# Editing a nanobody against a nuclear transport factor 2 family protein

The target, a nuclear transport factor 2 family protein from Pseudomonadota: MSKSFPEITQAIQIYFDGLYEGNIEKLASIFHEDCHLFSISDNFLNWPRDKWLEIVSYRDSPAKLGLERHDKIIFIDLADSNTAVAKVQLAIPPRYFTDYLSLIRVNNNWQIISKTFRTEVHC

The starting nanobody, numbered sequentially like the target: EVQLVESGGGLVQTGDSLRLSCAASGSLSKILSTAWFRQAPGKQRELVARVFRSGDIDYADFAKVRFTISRDTAKQTVYLQMSSLRPEDTAVYYCAVAILSKRYWGQGTQVTVSS

Co-folded model of the target and the binder:
């Protein structure tokens, strides 16, 4: 059995925890420095990782606001030992996100290199 | 702890160019971005330009055409090249870095543009 699935699952859990806590050190540990985030839900969004991290650092975290967590992994698909994709869901209520994550393994670390996501507002 | 020193301000004429420098020292490894802000008399401090650790750059609309931000990583210095200066560019220009949830500021350097 490939060790990649547990390692990717752990990387995704760090993403879930980092976002919920507003912990940009956790997020930086699993988002590649050249990662970009993309969305078209409102307007076209193309953010380099560090712009996103700065925004996260200045907002009140979901944990501070006492928001409910809705994190789950929908699937993980491996192309090889260094290349994967994952579909995940998470929330910062009232906003709910579906993420398509592209992952690469660099220096024995799985890192997210692209996040394409959709935002839904639930009232 | 991070220390920031701005230099390069002064009195210039309308249409002149000026280059500001921001030298950083201290614990620099967690800097997310370095930026120039300005504050004109009676106005709120406003972003001029920002460079992220990735190398990506944001400019305020007024700065897009006339100003260029750049970074020399070896010297730990960020520059603001200002061209075609106008009297409305008169302000104290501040260097700032974003680290985690905090922003650290320099003392500022005065730029005065006479007509």
């Amino acid at each position: 059995m490939s060790k990649s699935f547990p390692e990717i699952t752990q990387a995704i859990q760090i993403y879930f925890d980092g976002l919920y806590e507003g912990n940009i050190e956790k997020l930086a540990s699993i988002f590649h420095e050249d990662c970009h985030l993309f969305s078209i839900s409102d307007n076209f969004l193309n953010w380099p990782r560090d712009k996103w991290l700065e925004i996260v650092s200045y907002r009140d975290s979901p944990a501070k606001l006492g928001l409910e967590r809705h994190d789950k992994i929908i699937f993980i698909d491996l192309a090889d030992s260094n290349t994967a994709v994952a579909k995940v869901q998470l929330a910062i209520p009232p906003r709910y996100f579906t993420d398509y994550l592209s992952l690469i393994r660099v220096n024995n670390n799985w890192q997210i290199i692209s996040k394409t996501f959709r935002t839904e507002v639930h009232c | 702890e991070v220390q920031l020193v701005e230099s390069g301000g002064g009195l210039v004429q309308t249409g002149d160019s000026l280059r500001l420098s921001c030298a950083a020292s201290g614990s620099l490894s967690k800097i997310l971005s370095t930026a120039w802000f300005r504050q004109a008399p009676g106005k709120q401090r406003e972003l001029v330009a920002r460079v992220f650790r990735s190398g990506d750059i944001d400019y305020a609309d007024f700065a897009k055409v006339r100003f260029t931000i750049s970074r020399d990583t070896a010297k730990q210095t960020v520059y603001l090249q200002m061209s075609s200066l106008r009297p409305e560019d008169t302000a104290v220009y501040y260097c700032a870095v974003a680290i985690l949830s905090k922003r650290y500021w320099g003392q500022g350097t005065q730029v005065t543009v006479s007509s």

Every structure and binding outcome here came from computation rather than experiment.

1. The first variant made two CDR2 edits, F52W and D58N, in a starting template whose contacts could not be reliably modelled. It was predicted to be a weaker binder of the target. It had no dependable placement either, so contacts could not explain the difference.

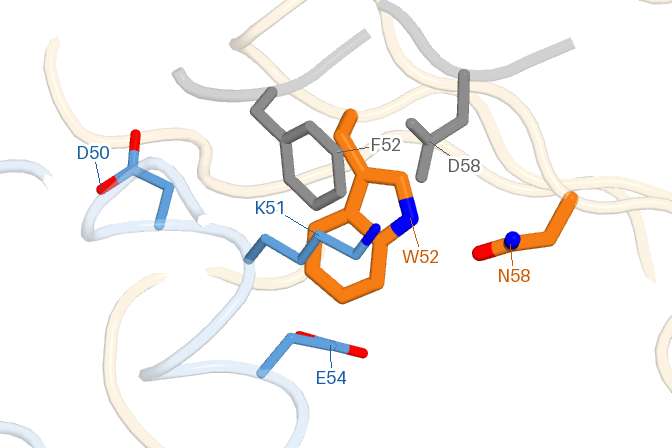
F52W and D58N with target Asp50, Lys51 and Glu54, showing old side chains in gray, new ones in orange and target residues in blue. Here and below, any dashes link polar atoms that lie close in one sampled model; the discussion ignores those that don't recur across predictions.

2. R53F and D56E changed two more CDR2 residues with no established partners. Versus the template, this variant was predicted to be the weaker binder. Its position on the target stayed uncertain, leaving the cause open.

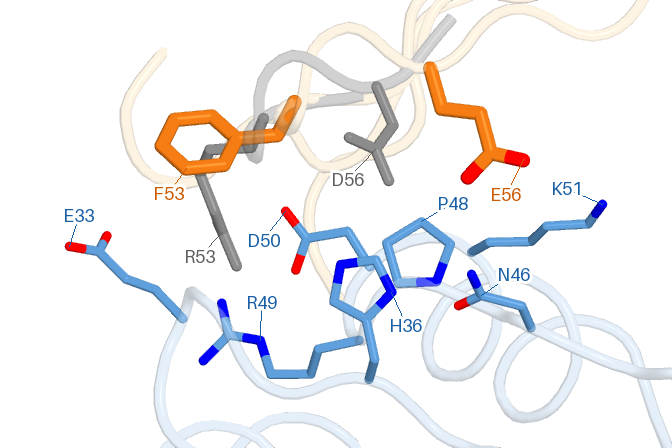
R53F and D56E with target residues including Glu33, Pro48 and Asp50.

3. A98K put a long, positive side chain in CDR3, where alanine had no known contacts. Predicted binding improved greatly, and the variant became the template. The nanobody now docked convincingly, with its Lys98 against Glu54 on a target helix. Lysine probably supplied reach and a charge suited to this acidic spot, although no salt bridge was seen.

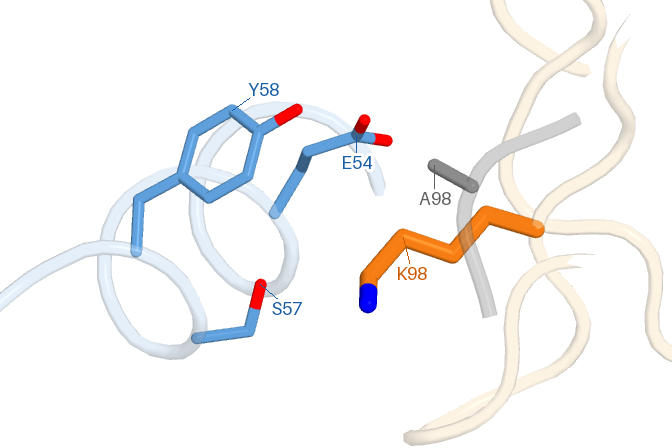
A98K with target Glu54, Ser57 and Tyr58.

4. I31L altered a CDR1 residue that only grazed target Asp50. Adding it was expected to make binding tighter, and it was carried forward. Leucine grazed the same residue, so the contacts did not account for the gain.

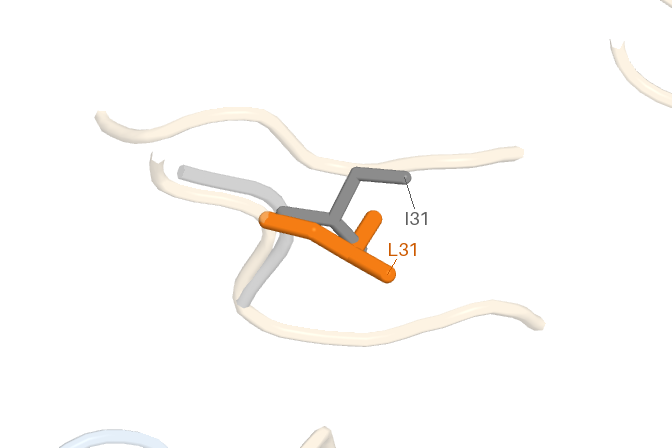
I31L, with no target residue near enough to draw.

5. S33G, F52I and R103Q spanned all three CDRs. The binder's Ser33 had hydrogen-bonded to target Glu54, and its Phe52 had rested on target Asp50, Lys51 and Glu54. Its Arg103 had formed a salt bridge with target Glu54 and both packed against and hydrogen-bonded to target Tyr58. The variant was predicted to be a far weaker binder and lost its defined placement. All three edits disturbed partners of Glu54, so none could be blamed alone.

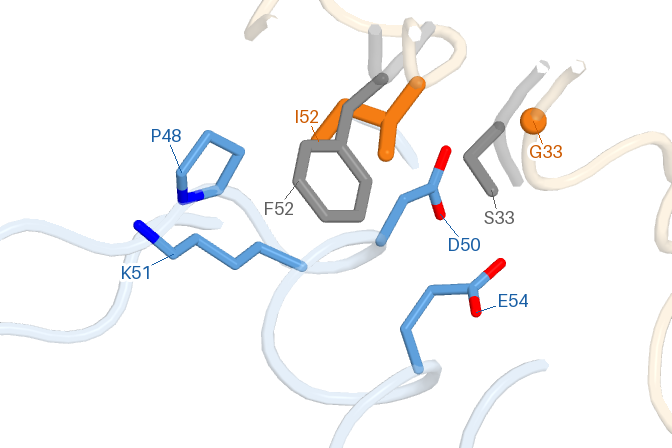
F52I and S33G with target Pro48, Asp50, Lys51 and Glu54.

6. S33N, F52D and R53H changed the same serine and phenylalanine, along with the binder's Arg53. That arginine had lain against target Glu33, hydrogen-bonded to its backbone and formed salt bridges with target Asp34 and Asp50. Versus the template, this variant was modelled as much the weaker binder. No reliable complex emerged. Adding a negative charge while removing a positive one plausibly suited this acidic surface poorly.

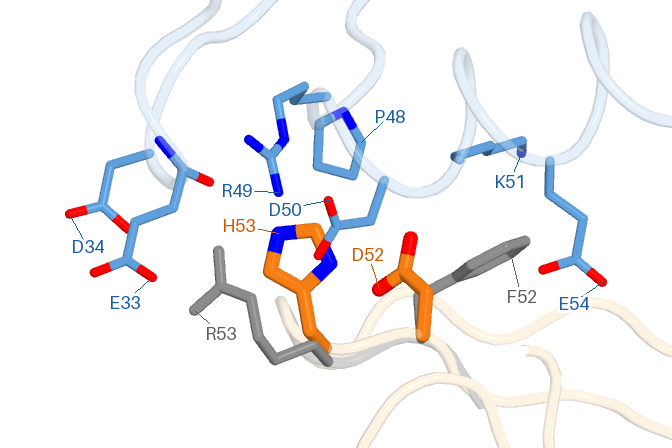
R53H and F52D, overlaid on the template's pose, with target residues including Glu33, Asp34, Asp50 and Glu54.

7. R50H, D58E and S101F came next. The binder's Arg50 and Asp58 had formed salt bridges with target Glu54 and Lys51, respectively, and its Ser101 in CDR3 had hydrogen-bonded to target Glu25. Predicted binding deteriorated sharply, and the docking became uncertain. Histidine is shorter than arginine and mostly neutral, while phenylalanine has no hydroxyl, so either could have cost a polar contact.

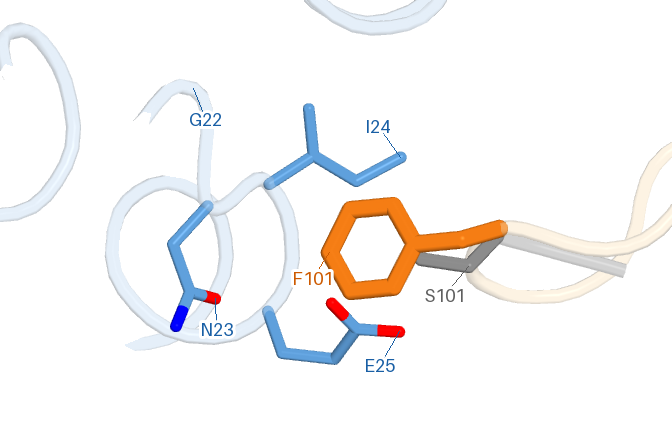
S101F, overlaid on the template's pose, with target Gly22, Asn23, Ile24 and Glu25.

8. K30G removed a CDR1 side chain with no lasting target contact, and F52Y added a hydroxyl to the ring lying on target Asp50, Lys51 and Glu54. The pair was expected to tighten binding, and both edits joined the template. Tyr52 kept the same partners, while the binder's Leu32 gained packing against target Glu54 and its Arg103 lost the salt bridge there. A more flexible CDR1 or a more polar ring may have helped, but the two were never separated.

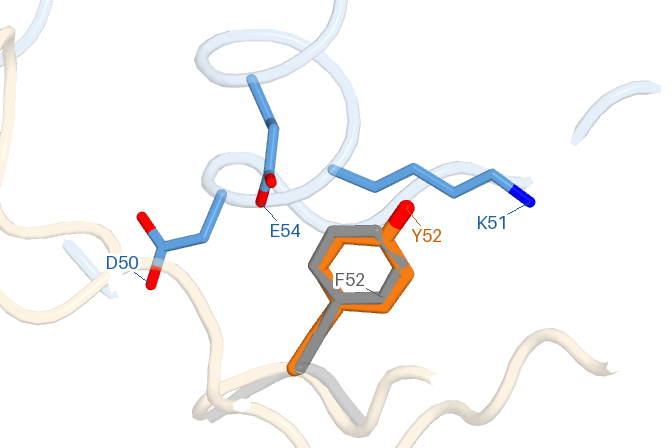
F52Y with target Asp50, Lys51 and Glu54.

9. R50K, D58R and K98I replaced the binder's salt-bridge partners for target Glu54 and Lys51, plus the lysine lying against target Glu54 and Tyr58. This variant was predicted to be a much weaker binder, and it could not be placed with confidence. Arginine at binder position 58 would face a like charge in target Lys51, and isoleucine would lack lysine's reach and charge, though neither effect was isolated.

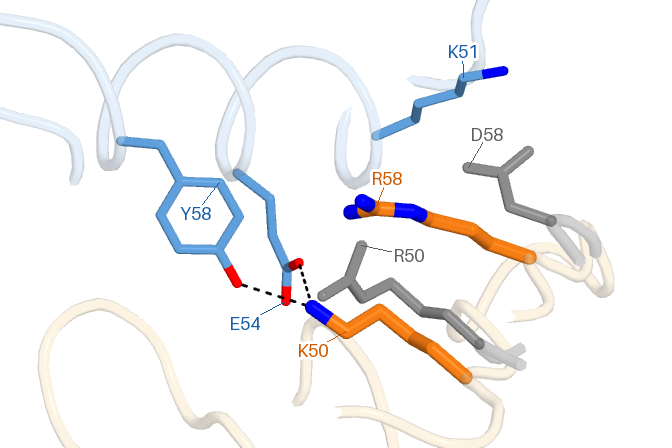
R50K and D58R with target Lys51, Glu54 and Tyr58.

10. R53K and S101G edited two polar residues of the binder. Arg53 now bridged to target Glu33, Asp34 and Asp50, held the Glu33 backbone and sat near the like-charged target Arg49, while Ser101 still bonded to target Glu25. Versus the template, the variant was predicted to be far weaker. It had no settled binding mode. Lysine kept the charge, so the loss may have reflected arginine's broader hydrogen bonding, the missing serine hydroxyl or both.

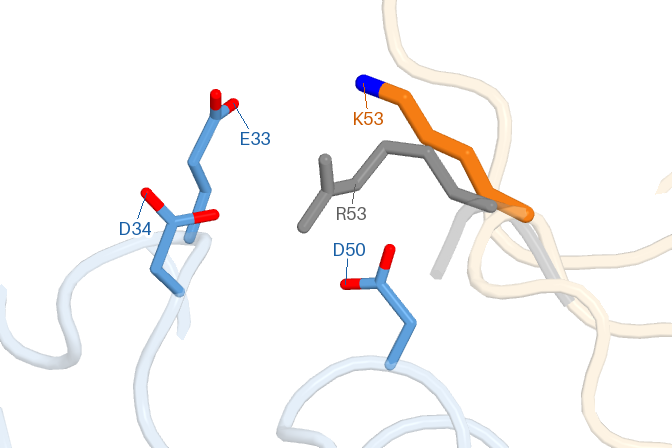
R53K with target Glu33, Asp34 and Asp50.

11. S33N, on its own this time, replaced the CDR1 serine that hydrogen-bonded to target Glu54. Modelled binding deteriorated greatly, and the complex was no longer well defined. Asparagine can also donate hydrogen bonds, so its larger size or different geometry was the likely problem. This edit might have been enough to undo variant 6 as well.

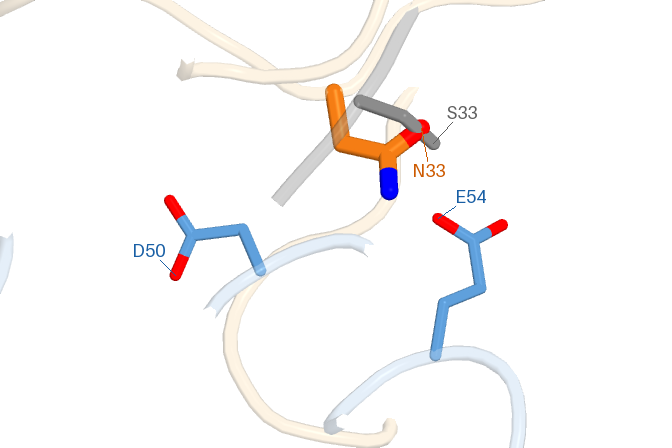
S33N, overlaid on the template's pose, with target Asp50 and Glu54.

12. R103S shortened the CDR3 residue that packed against and hydrogen-bonded to target Tyr58. It was expected to make little difference to binding, and the template stayed unchanged. Serine only brushed Tyr58, and the binder's Arg53 lost its salt bridge to target Asp34. Those contacts apparently contributed little by themselves.

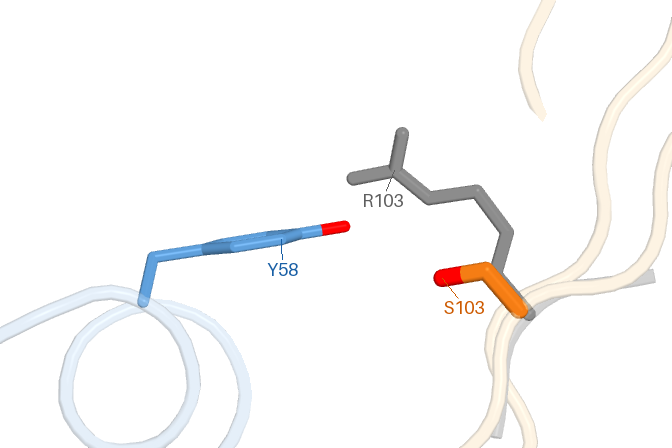
R103S with target Tyr58.

13. S54D, D58N and S101N changed three binder residues: Ser54 lay against Pro48 on a target strand, Asp58 paired with target Lys51, and Ser101 bonded to target Glu25. The variant was predicted to be a far weaker binder, with no trustworthy docking. Neutralizing the partner of Lys51, placing a charge beside proline and enlarging the serine at 101 were all possible causes.

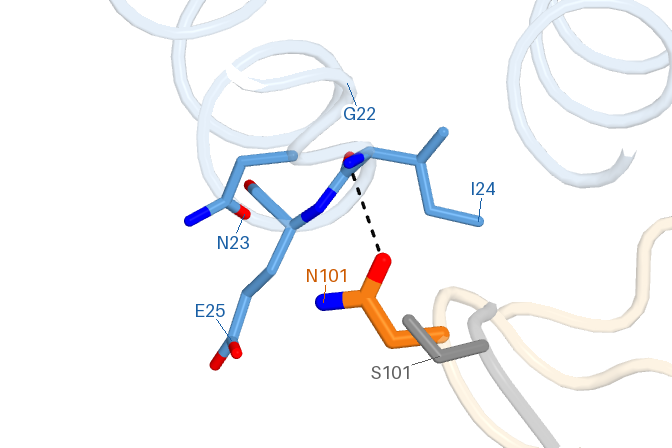
S101N with target Gly22, Asn23, Ile24 and Glu25.

14. S29K, D56L and D58E were combined. The binder's Ser29 in CDR1 had no persistent contact, its Asp56 in CDR2 lay against target Pro48, and its Asp58 paired with target Lys51. Versus the template, this variant was predicted to be the stronger binder, and all three edits were kept. Lys29 made no lasting contact, Leu56 still met Pro48, and Glu58 preserved the salt bridge. Leucine may have suited proline's nonpolar ring better, though the credit could not be divided. The result also suggested that D58E was not the main problem in variant 7.

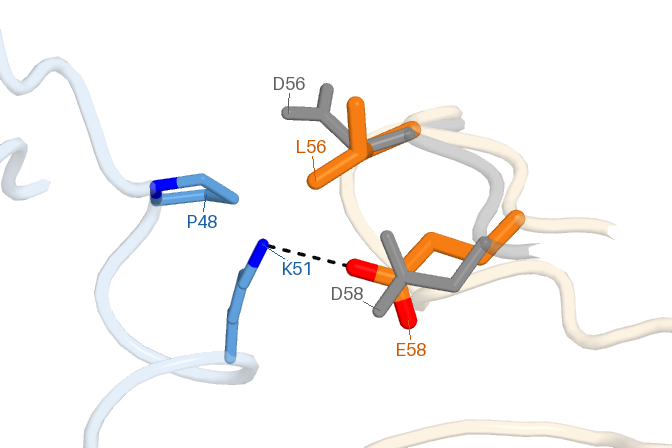
D56L and D58E with target Pro48 and Lys51.

15. T34M changed a CDR1 threonine that had no regular partner on the target. Predicted binding remained comparable, and the edit was not kept. Methionine found no partner either, which probably explained the neutral result.

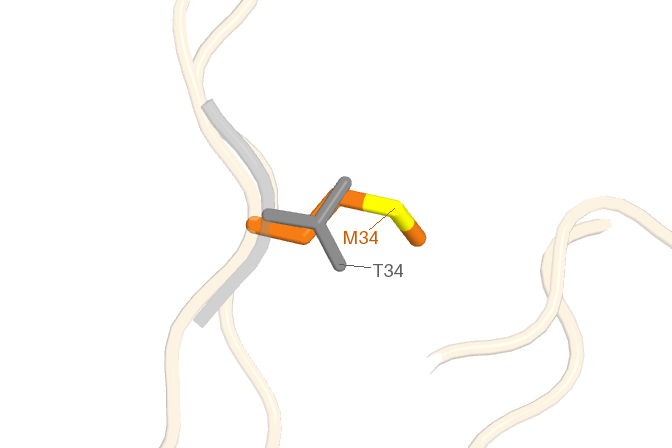
T34M, with no target residue within drawing range.

16. L32R, R50H and R53N altered the binder's Leu32, which rested on target Asp50, Leu53 and Glu54, and the two CDR2 arginines paired with target Glu54, Asp34 and Asp50. Together they were expected to make binding much weaker. The model gave no dependable complex. A new arginine in CDR1 apparently could not make up for losing two others and the leucine's nonpolar packing.

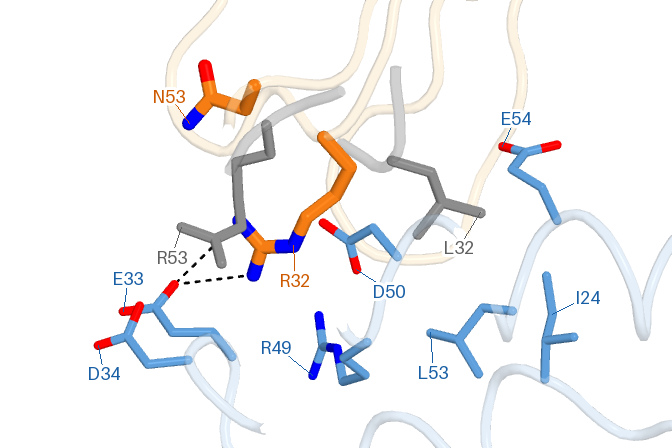
L32R and R53N with target residues including Asp34, Asp50, Leu53 and Glu54.

17. I57T replaced a CDR2 isoleucine that made no consistent target contact. The variant was predicted to be about as effective a binder as the template, which was retained. Threonine also stayed out of contact, suggesting that this side chain mattered little although both its neighbors touched the target.

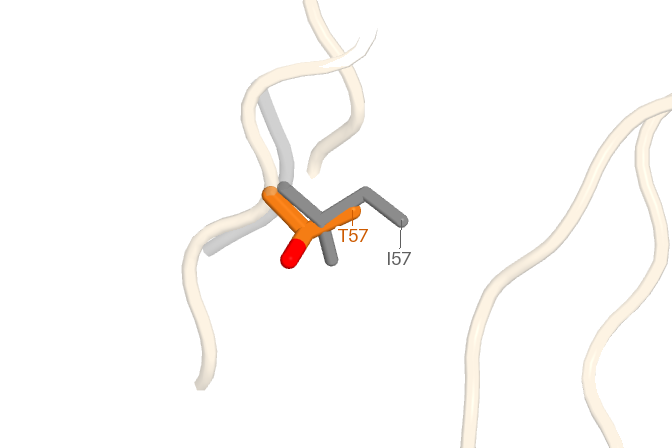
I57T, with no target residue close enough to show.

18. I57T and R103S were then paired, changing that isoleucine and the binder's arginine on target Tyr58. Versus the template, this variant was modelled as a roughly equal binder and was not adopted. Thr57 made no steady contact and Ser103 only grazed Tyr58, again implying that the arginine's grip was dispensable.

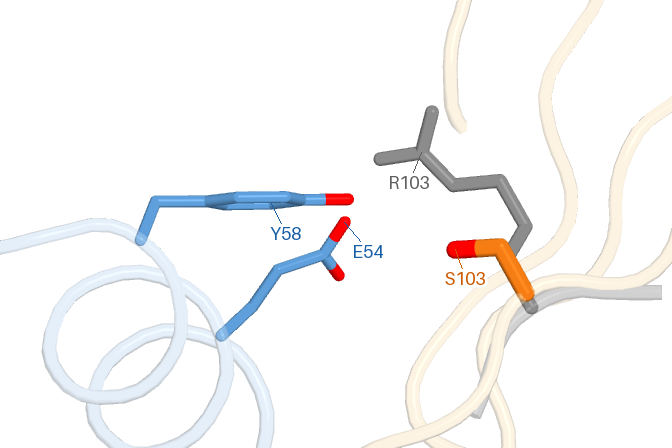
R103S with target Glu54 and Tyr58.

19. R53E reversed the charge of the binder residue that held the target's Glu33 backbone and bridged to its Asp34 and Asp50. Predicted binding deteriorated severely. The nanobody shifted on the target, and glutamate kept only a glancing contact with Asp50. Repulsion from the acidic cluster, together with the lost salt bridges, was the likely reason.

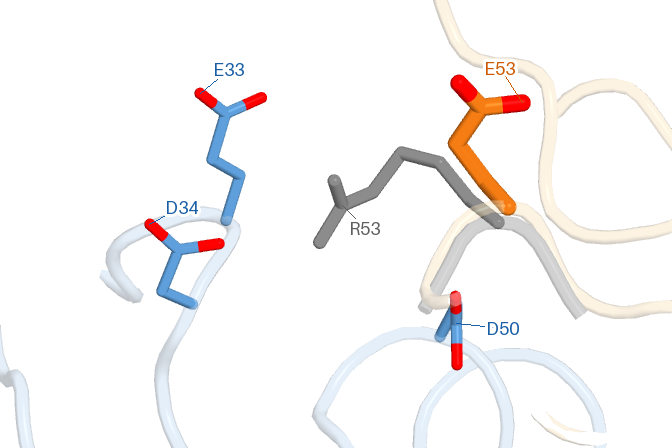
R53E with target Glu33, Asp34 and Asp50.

The best design overall was variant 14, carrying S29K, K30G, I31L, F52Y, D56L, D58E and A98K. It had a confidently modelled interface and was predicted to bind far better than the starting nanobody.

Its sequence: EVQLVESGGGLVQTGDSLRLSCAASGSLKGLLSTAWFRQAPGKQRELVARVYRSGLIEYADFAKVRFTISRDTAKQTVYLQMSSLRPEDTAVYYCAVKILSKRYWGQGTQVTVSS

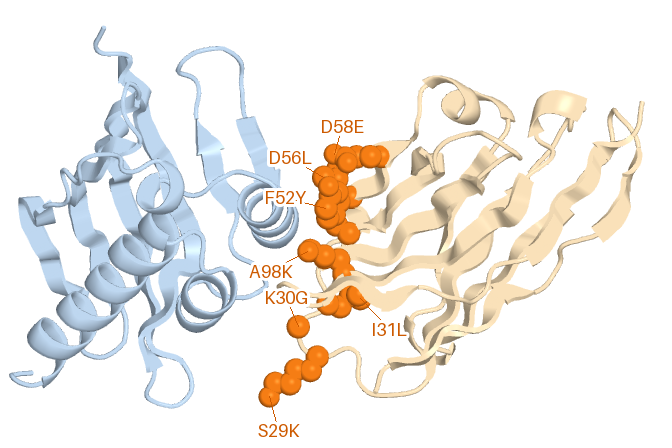
The final complex, with the target in pale blue, the binder in pale orange and side chains that differ from the start as orange spheres.

The predictions favored a binder that met this largely acidic surface with positive charges and well-fitted hydrogen-bond donors. Around target Glu54, that meant lysine at binder position 98, a small serine at 33 and arginine at 50. Arginine at binder position 53 served the pocket of target Glu33, Asp34 and Asp50. Single edits supported the choices at 98, 33 and 53, whereas Arg50 was only changed in combination.

The favored design also laid an aromatic ring at 52 and leucine at 32 against the target helix bearing Asp50 and Glu54. It placed an acid at 58 opposite target Lys51, and Ser54 and Leu56 against target Pro48. Its Leu100 and Ser101 covered target Ile24 and Glu25, with the serine providing a hydrogen bond. Binder positions 34, 57 and 103 tolerated the substitutions tried.

The predictions argued most directly against a negative charge at binder position 53 and asparagine at 33. Less directly, they discouraged replacing Arg50 or Ser101, losing the ring at 52 and removing the acid at 58.